Designing a minibinder against a 4Fe-4S dicluster protein

The target is a 4Fe-4S dicluster domain-containing protein from Balneolaceae, or possibly one domain of it.

Target sequence: MALLITDDCINCGYCLVECPNQAIYEPDMEWSLAEGTRLKGRVMVGEGREINAKKFHPPLSKQYHFIVPEKCSECKGAYDMPQCAEVCPNPESLRTGRHSEKIIGLLLKQFHMNPDVNE

Starting binder, 84 residues: QKPYSEEEINEIVERMLARMLRVMARLARRGRFAKLAKSKRGKRVLKRFQAFLEILSNSGSREDAKEYMRNLILRFLRKKEKSR

Backbone model:
Amino acid sequence: MALLITDDCINCGYCLVECPNQAIYEPDMEWSLAEGTRLKGRVMVGEGREINAKKFHPPLSKQYHFIVPEKCSECKGAYDMPQCAEVCPNPESLRTGRHSEKIIGLLLKQFHMNPDVNE
Amino acid sequence: QKPYSEEEINEIVERMLARMLRVMARLARRGRFAKLAKSKRGKRVLKRFQAFLEILSNSGSREDAKEYMRNLILRFLRKKEKSR
């Protein structure tokens, strides 16, 4: 299940640092697939969409840290639980998103982004 | 939604302090997270945390640092209450 940062976020930035795929960004920052991953070139991101890994995209929030869903594996294949949840000072700031993802898909996503993360 | 109780705020402050050293160590640690710390993005993040840490170290005591953090959190959460 993809994680979502809520408006209870206090913008401390702890989650950004702990994310193994650099999926979490400061408010109002552009993002790319390539930042923090081994992704290169054109990457399939689901539903037939293909995007260039180095292309930057508009922020998903201007007010809070945000999680880029295409970069979030829910830490499957790397850690026992999401590292952002482990360090977030306010647990109300995180919840599961509306769309669930199958575990096999999350494992492949983690492998393609960062196969050597298993600490 | 619901206003935060004093106890909930104190718990958030305690978790921020307890987890700060873990986060700073991750930024400085050799390995895959070292790439974040050396990147333009990661250097910006590290600079923000170092400035925050300097403010806390100049607070004089752990209790002063807690009060500083509490005031920061309350200002942010108070803004949400006013947006209703």

None of these binders has been made or tested, so every structure and binding effect is a prediction.

The first step is R19F/V23M/V45M, and predicted affinity decreases sharply. In the binder's first helix, R19 lies against target Y14 and V87 and hydrogen bonds to the C88 backbone. Phenylalanine keeps the nonpolar contact but cannot make that bond. M23 holds on to target V17 while losing Y14 and E18, and M45, in the third helix, trades target L16 for G13 and V17. The start remains the working design.

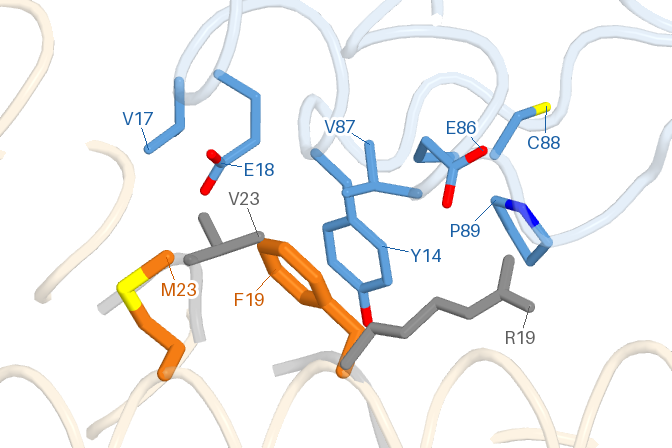
R19F and V23M near target Y14, V17 and C88, with old side chains gray, new ones orange and target residues blue. The close-ups each come from a single predicted structure, whose polar contacts are dashed; only those that persist from model to model count as bonds in the text.

Next, I12A/R15E/R26T comes out far behind in the prediction. The variant cannot be placed reliably, so only the old contacts offer clues: I12 covers target P89 and N90, R15 bonds to the P89 backbone, and R26 forms a salt bridge with target E18. Removing two arginines and adding a glutamate probably suits this acidic surface badly.

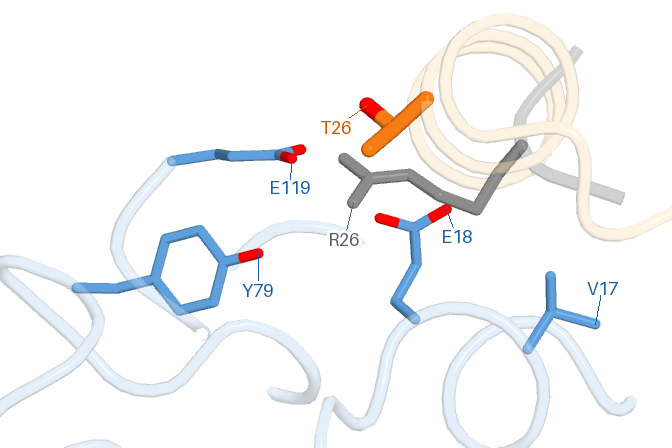
R26T near target V17 and E18, with the variant laid onto the earlier pose.

With R19Q/R22Q/R44Y, computed binding goes down. Q19 still finds a backbone partner, now target E86, but Q22 gives up the salt bridge to that glutamate. Y44 exchanges a salt bridge with target E26 for packing and a hydrogen bond to target H65. The lost charge pairs may outweigh these additions.

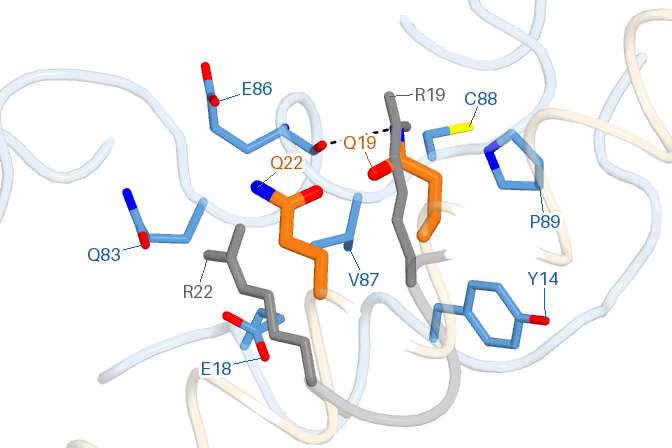
R19Q and R22Q beside target Y14, E86 and V87.

R19N/V23I/G42Y is a far better predicted binder. The compact N19 stays against target Y14 and V87 and hydrogen bonds to the V87 backbone. I23, a carbon larger than valine, adds target V87 to its contacts. Y42 puts a ring against target L16 and V17, where glycine made no lasting contact. Fuller coverage of this hydrophobic patch, with a backbone bond preserved, plausibly explains the gain, though no mutation can be credited alone. All three enter the working design.

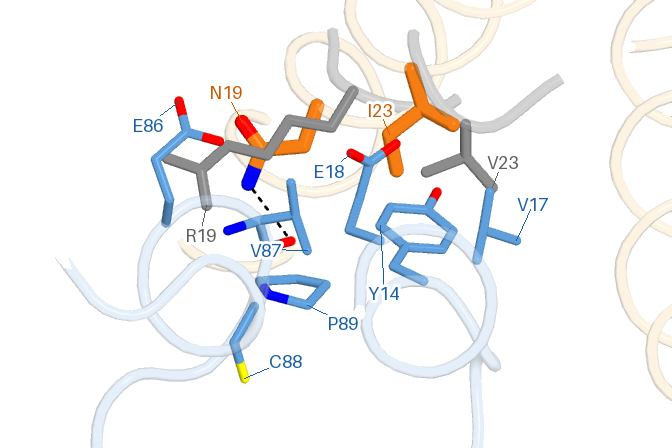
R19N and V23I among target Y14, V17, E18 and V87.

R15H/R41P/F49Y makes predicted affinity decrease steeply. H15 retains the bond to the target P89 backbone but loses P91, while Y49 adds target V17. The larger change is in the third helix, where R41 had hydrogen bonded to target Q22 and the I24 backbone. Proline offers neither bond, only grazes the surface, and may strain the helix.

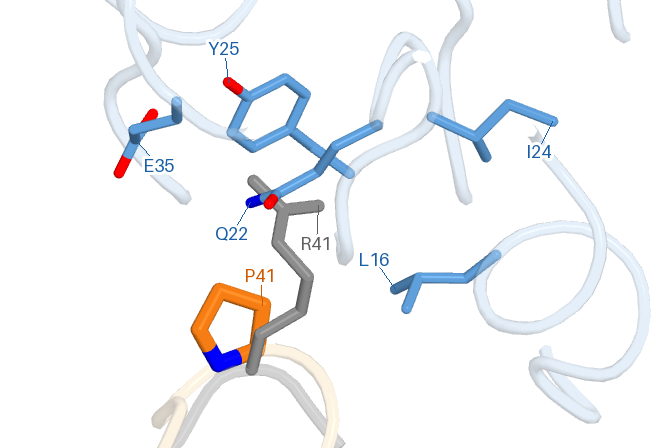
R41P near target L16, Q22 and I24.

The step R15W/M16W/N19M also falls far behind in the prediction, and yields no trustworthy arrangement of the complex. The original binder residues fit closely around target I10, Y14, V87 and P89, each making a hydrogen bond. Two tryptophans and a methionine may be too bulky there.

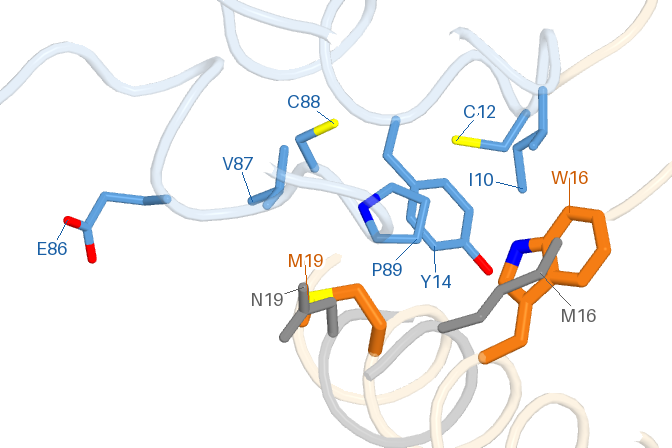
M16W and N19M near target I10, Y14, V87 and P89.

For Q1R/R48D/E81V, computed binding goes up. At the binder's N-terminus, Q1 only brushed target D7 and D8, whereas R1 rests against target E92. D48 drops the arginine's bonds to the target N11 and C12 backbone, and position 81 stays off the interface. A positive charge near E92 may help, but the contacts do not fully explain the gain. These mutations join the working design.

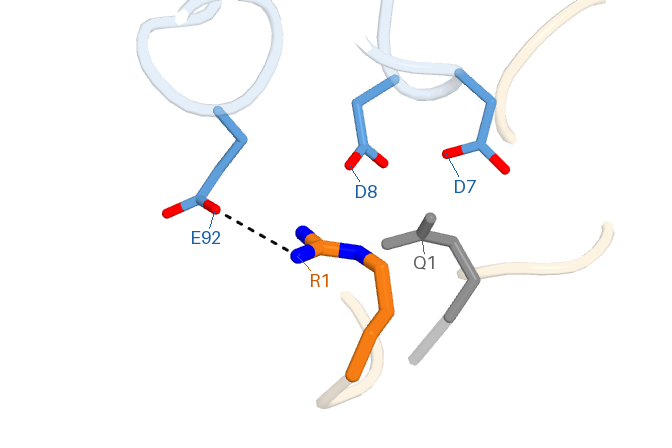
Q1R with target D7, D8 and E92.

V45P/D48M/S57A leaves predicted affinity about the same. P45 keeps target V17 but loses G13, M48 gains target C12 and Y14, and position 57 remains out of contact. The gain and loss may cancel, or these positions may be forgiving. The mutations are not kept.

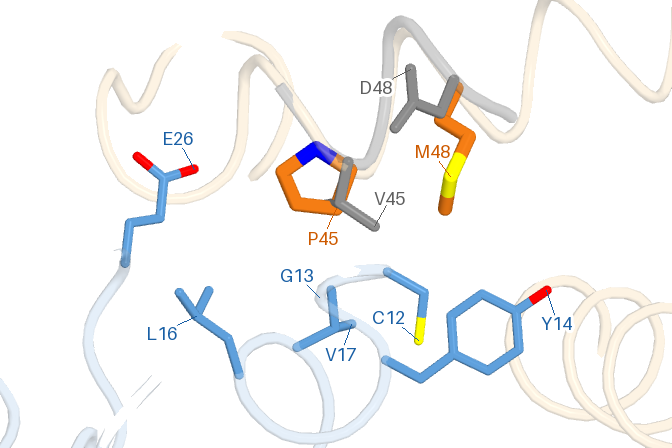
V45P and D48M near target C12, G13, Y14 and V17.

M16V/R41T/F52W is a much poorer predicted binder. Valine keeps the main-chain bond to target Y14 but lacks methionine's reach, losing side-chain contact with it and with target I10. T41 bonds to target E26 in place of Q22 and I24, and W52 finds no stable partner. Shortening two well-connected side chains is the likely cost.

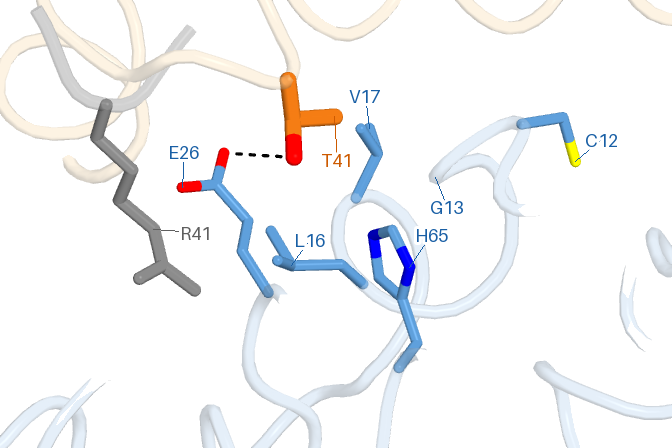
R41T near target G13, L16 and E26, with the old binder laid onto the new pose.

After N19T/R26Y/L27A, computed binding drops a long way. T19 still touches target Y14 and V87 but misses the backbone bond. Y26 abandons salt bridges with target E18 and E86, and A27 no longer reaches target V17. The first helix thus gives up polar and hydrophobic contacts together.

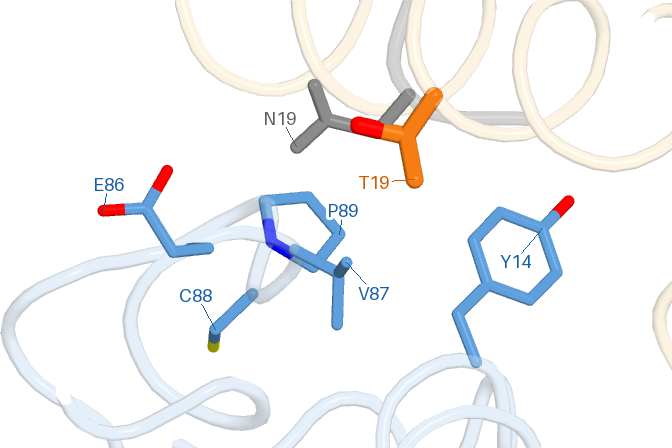
N19T beside target Y14, V87 and P89.

Y4R/R15W/F76N comes out far behind in the prediction. Y4, in the binder's opening loop, packs and hydrogen bonds with target D8 and N90, while R4 manages only a bond to the D8 backbone. W15 lies along target V87, C88 and P89 without arginine's hydrogen bond. N76 bonds to the target N11 backbone but leaves I10. Evidently, adding an arginine near acidic residues is no guarantee of a predicted gain.

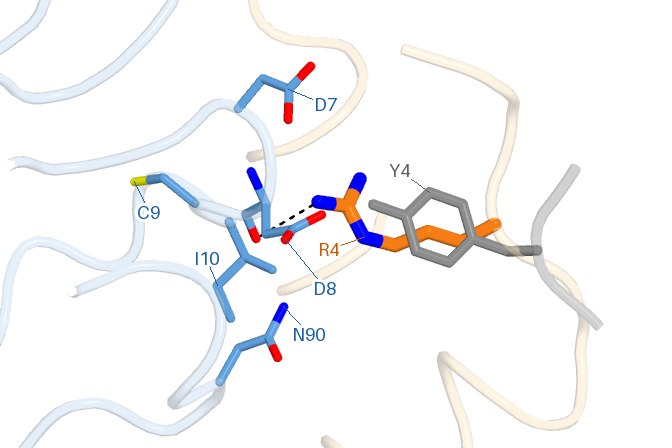
Y4R near target D8 and N90, with the old binder laid onto the new pose.

With I12L/N19F/I23V, predicted affinity decreases. L12 shifts from target P89 and N90 to I10, and V23 loses target E18. F19 spreads onto target C88 and P89 but forfeits the backbone bond, and the binder's Y4 also loses its hydrogen bonds. Broader nonpolar contact does not appear to compensate.

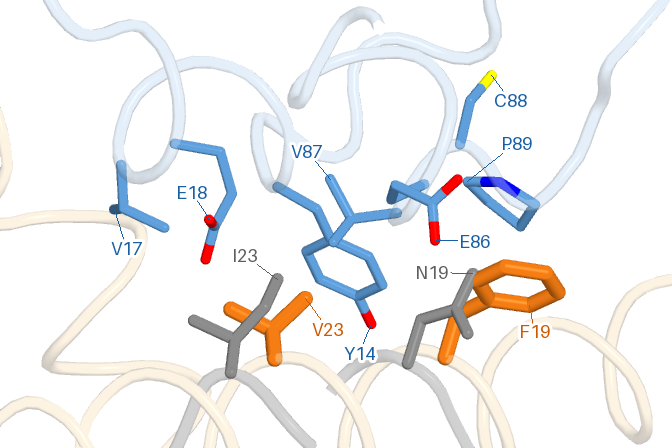
N19F and I23V among target Y14, E18, V87 and P89.

I12T/R26V/R41S is a far poorer predicted binder, with no dependable placement on the target. It shortens the residue covering target P89 and N90 and removes the arginines serving target E18, E86 and Q22. Weakening such widely spaced anchors together may leave too little to orient the binder.

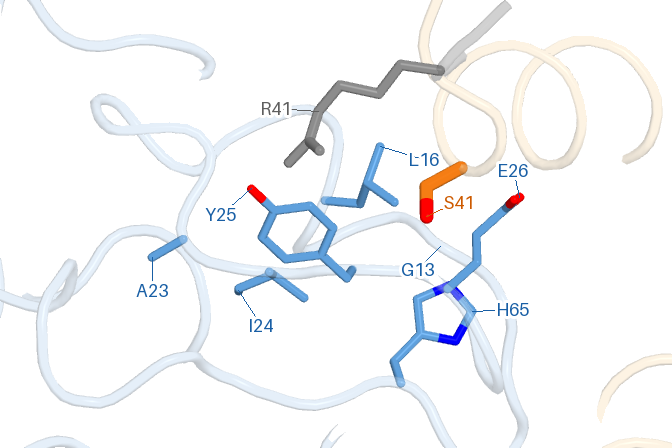
R41S near target L16, I24 and E26, with the variant laid onto the earlier pose.

Computed binding goes down sharply for R1H/R15F/R41H. H1 lets go of target E92, and F15 touches target P89 without bonding to its backbone. H41 actually preserves the hydrogen bonds to target Q22 and I24. The cost may therefore lie at the other sites, or in losing positive charge, since histidine is mostly neutral.

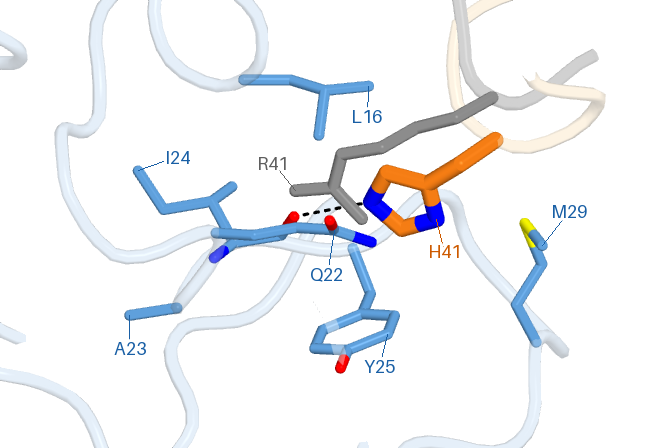
R41H beside target L16, Q22, I24 and Y25.

R1E/L27F/R41E likewise lands far behind in the prediction, and its position on the target is uncertain. The glutamates reverse binder charges near target E92 and E26, making repulsion a reasonable suspect. The effect of a larger ring where L27 met target V17 cannot be separated out.

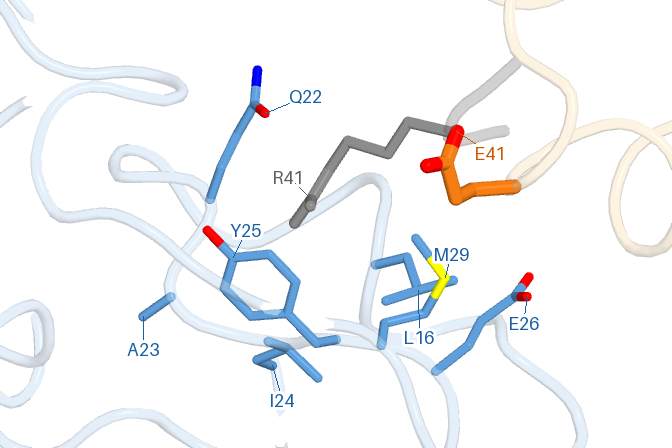
R41E near target Q22, I24 and E26.

N19L/R41I/V45T brings a large decrease in predicted affinity. L19 resembles asparagine in shape and still meets target Y14 and V87, but its side chain cannot hydrogen bond. I41 moves to target G13 and E26, leaving Q22 and I24, while T45 loses hold of target G13 and V17. Polarity seems misplaced here, removed from bonding sites and added at a nonpolar one.

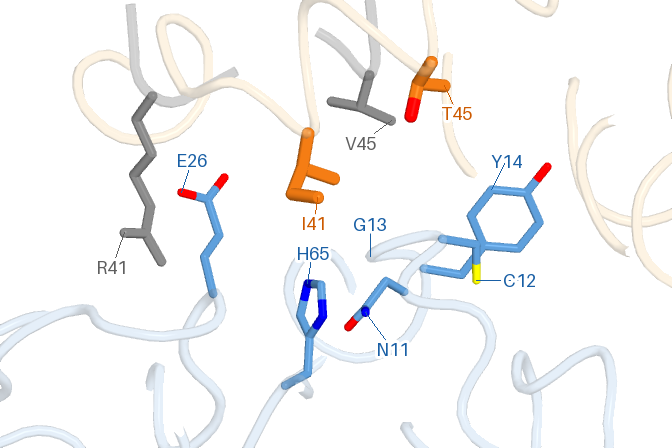
R41I and V45T near target G13, Y14 and E26, with the old binder laid onto the new pose.

R1H/N19Y/I73M is a much poorer predicted binder. H1 leaves target E92 for D7 and D8, and M73 keeps target I10. Y19 touches target Y14 and V87 without the backbone bond. Elsewhere, binder R26 loses target E86 and binder L77 loses target D8 and I10, suggesting that the fit has shifted.

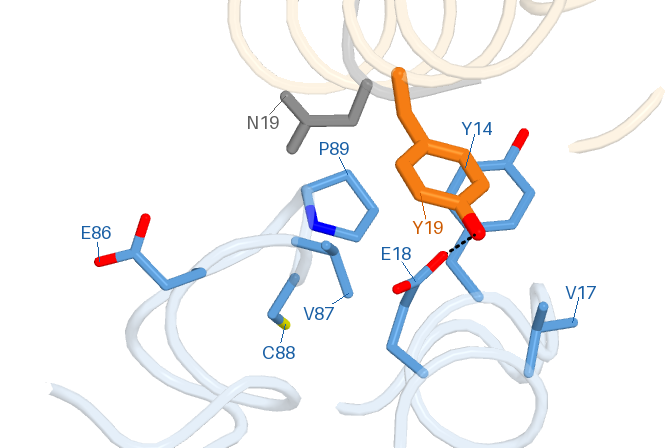
N19Y beside target Y14, E86 and V87.

With I73H/L77N/K80T, computed binding goes down. In the fourth helix, H73 moves from target I10 to C12, and N77 loses target D8 and I10. Just beyond, T80 gives up lysine's salt bridges with target D7 and D8. This edge seems to need both hydrophobic cover and positive charge.

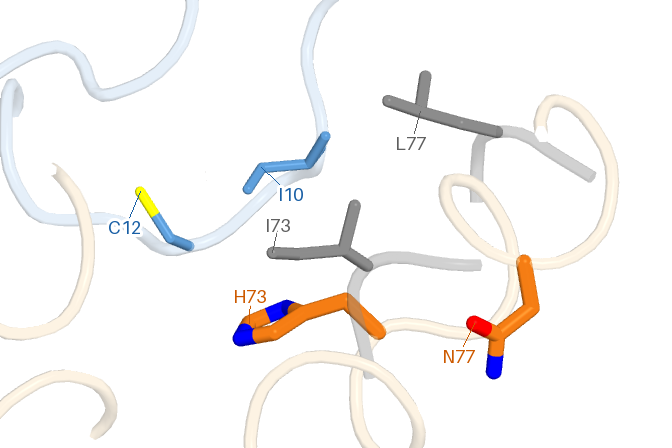
I73H and L77N near target I10 and C12, with the old binder laid onto the new pose.

The best design overall carries R19N/V23I/G42Y and Q1R/R48D/E81V. It is a far better predicted binder than the start, and its interface is modelled with confidence.

Final sequence: RKPYSEEEINEIVERMLANMLRIMARLARRGRFAKLAKSKRYKRVLKDFQAFLEILSNSGSREDAKEYMRNLILRFLRKKVKSR

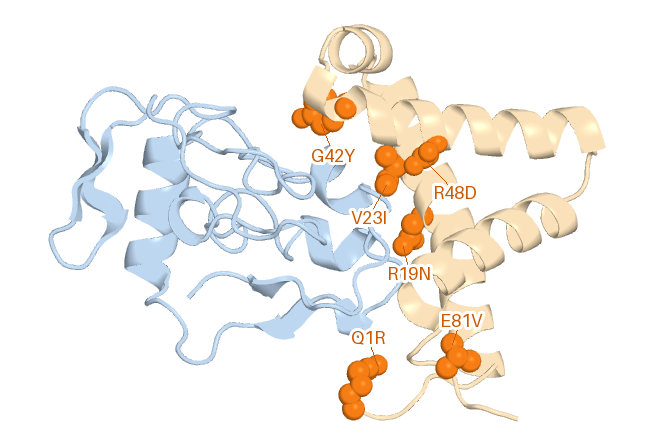
The final complex, with the target pale blue, the binder pale orange and side chains that differ from the start as orange spheres.

Because mutations always came in groups, the lessons for individual positions are inferences. The predictions favor a hydrophobic center, with binder M16, M20, I23, L27, Y42, V45 and F49 covering target Y14, L16, V17 and V87. Binder I12 covers target P89, and I73, F76 and L77 surround target I10.

They also favor well-placed hydrogen bonds: binder Y4 to target D8 and N90, R15 to the P89 backbone, N19 to the V87 backbone, and R41 to Q22 and the I24 backbone. Every variant that replaced R15, N19 or R41 fell behind in the prediction. Around the rim, the target's acidic residues suit long, positive side chains, with binder R1 near E92, R26 at E18 and E86, R44 at E26, and K80 at D7 and D8.

Binder positions 45, 48, 57 and 81 appear to have some latitude. The predictions argue against bulky aromatics at 15 and 19, acidic residues at 1, 15 and 41, and short or polar replacements for the residues covering the target's hydrophobic patches.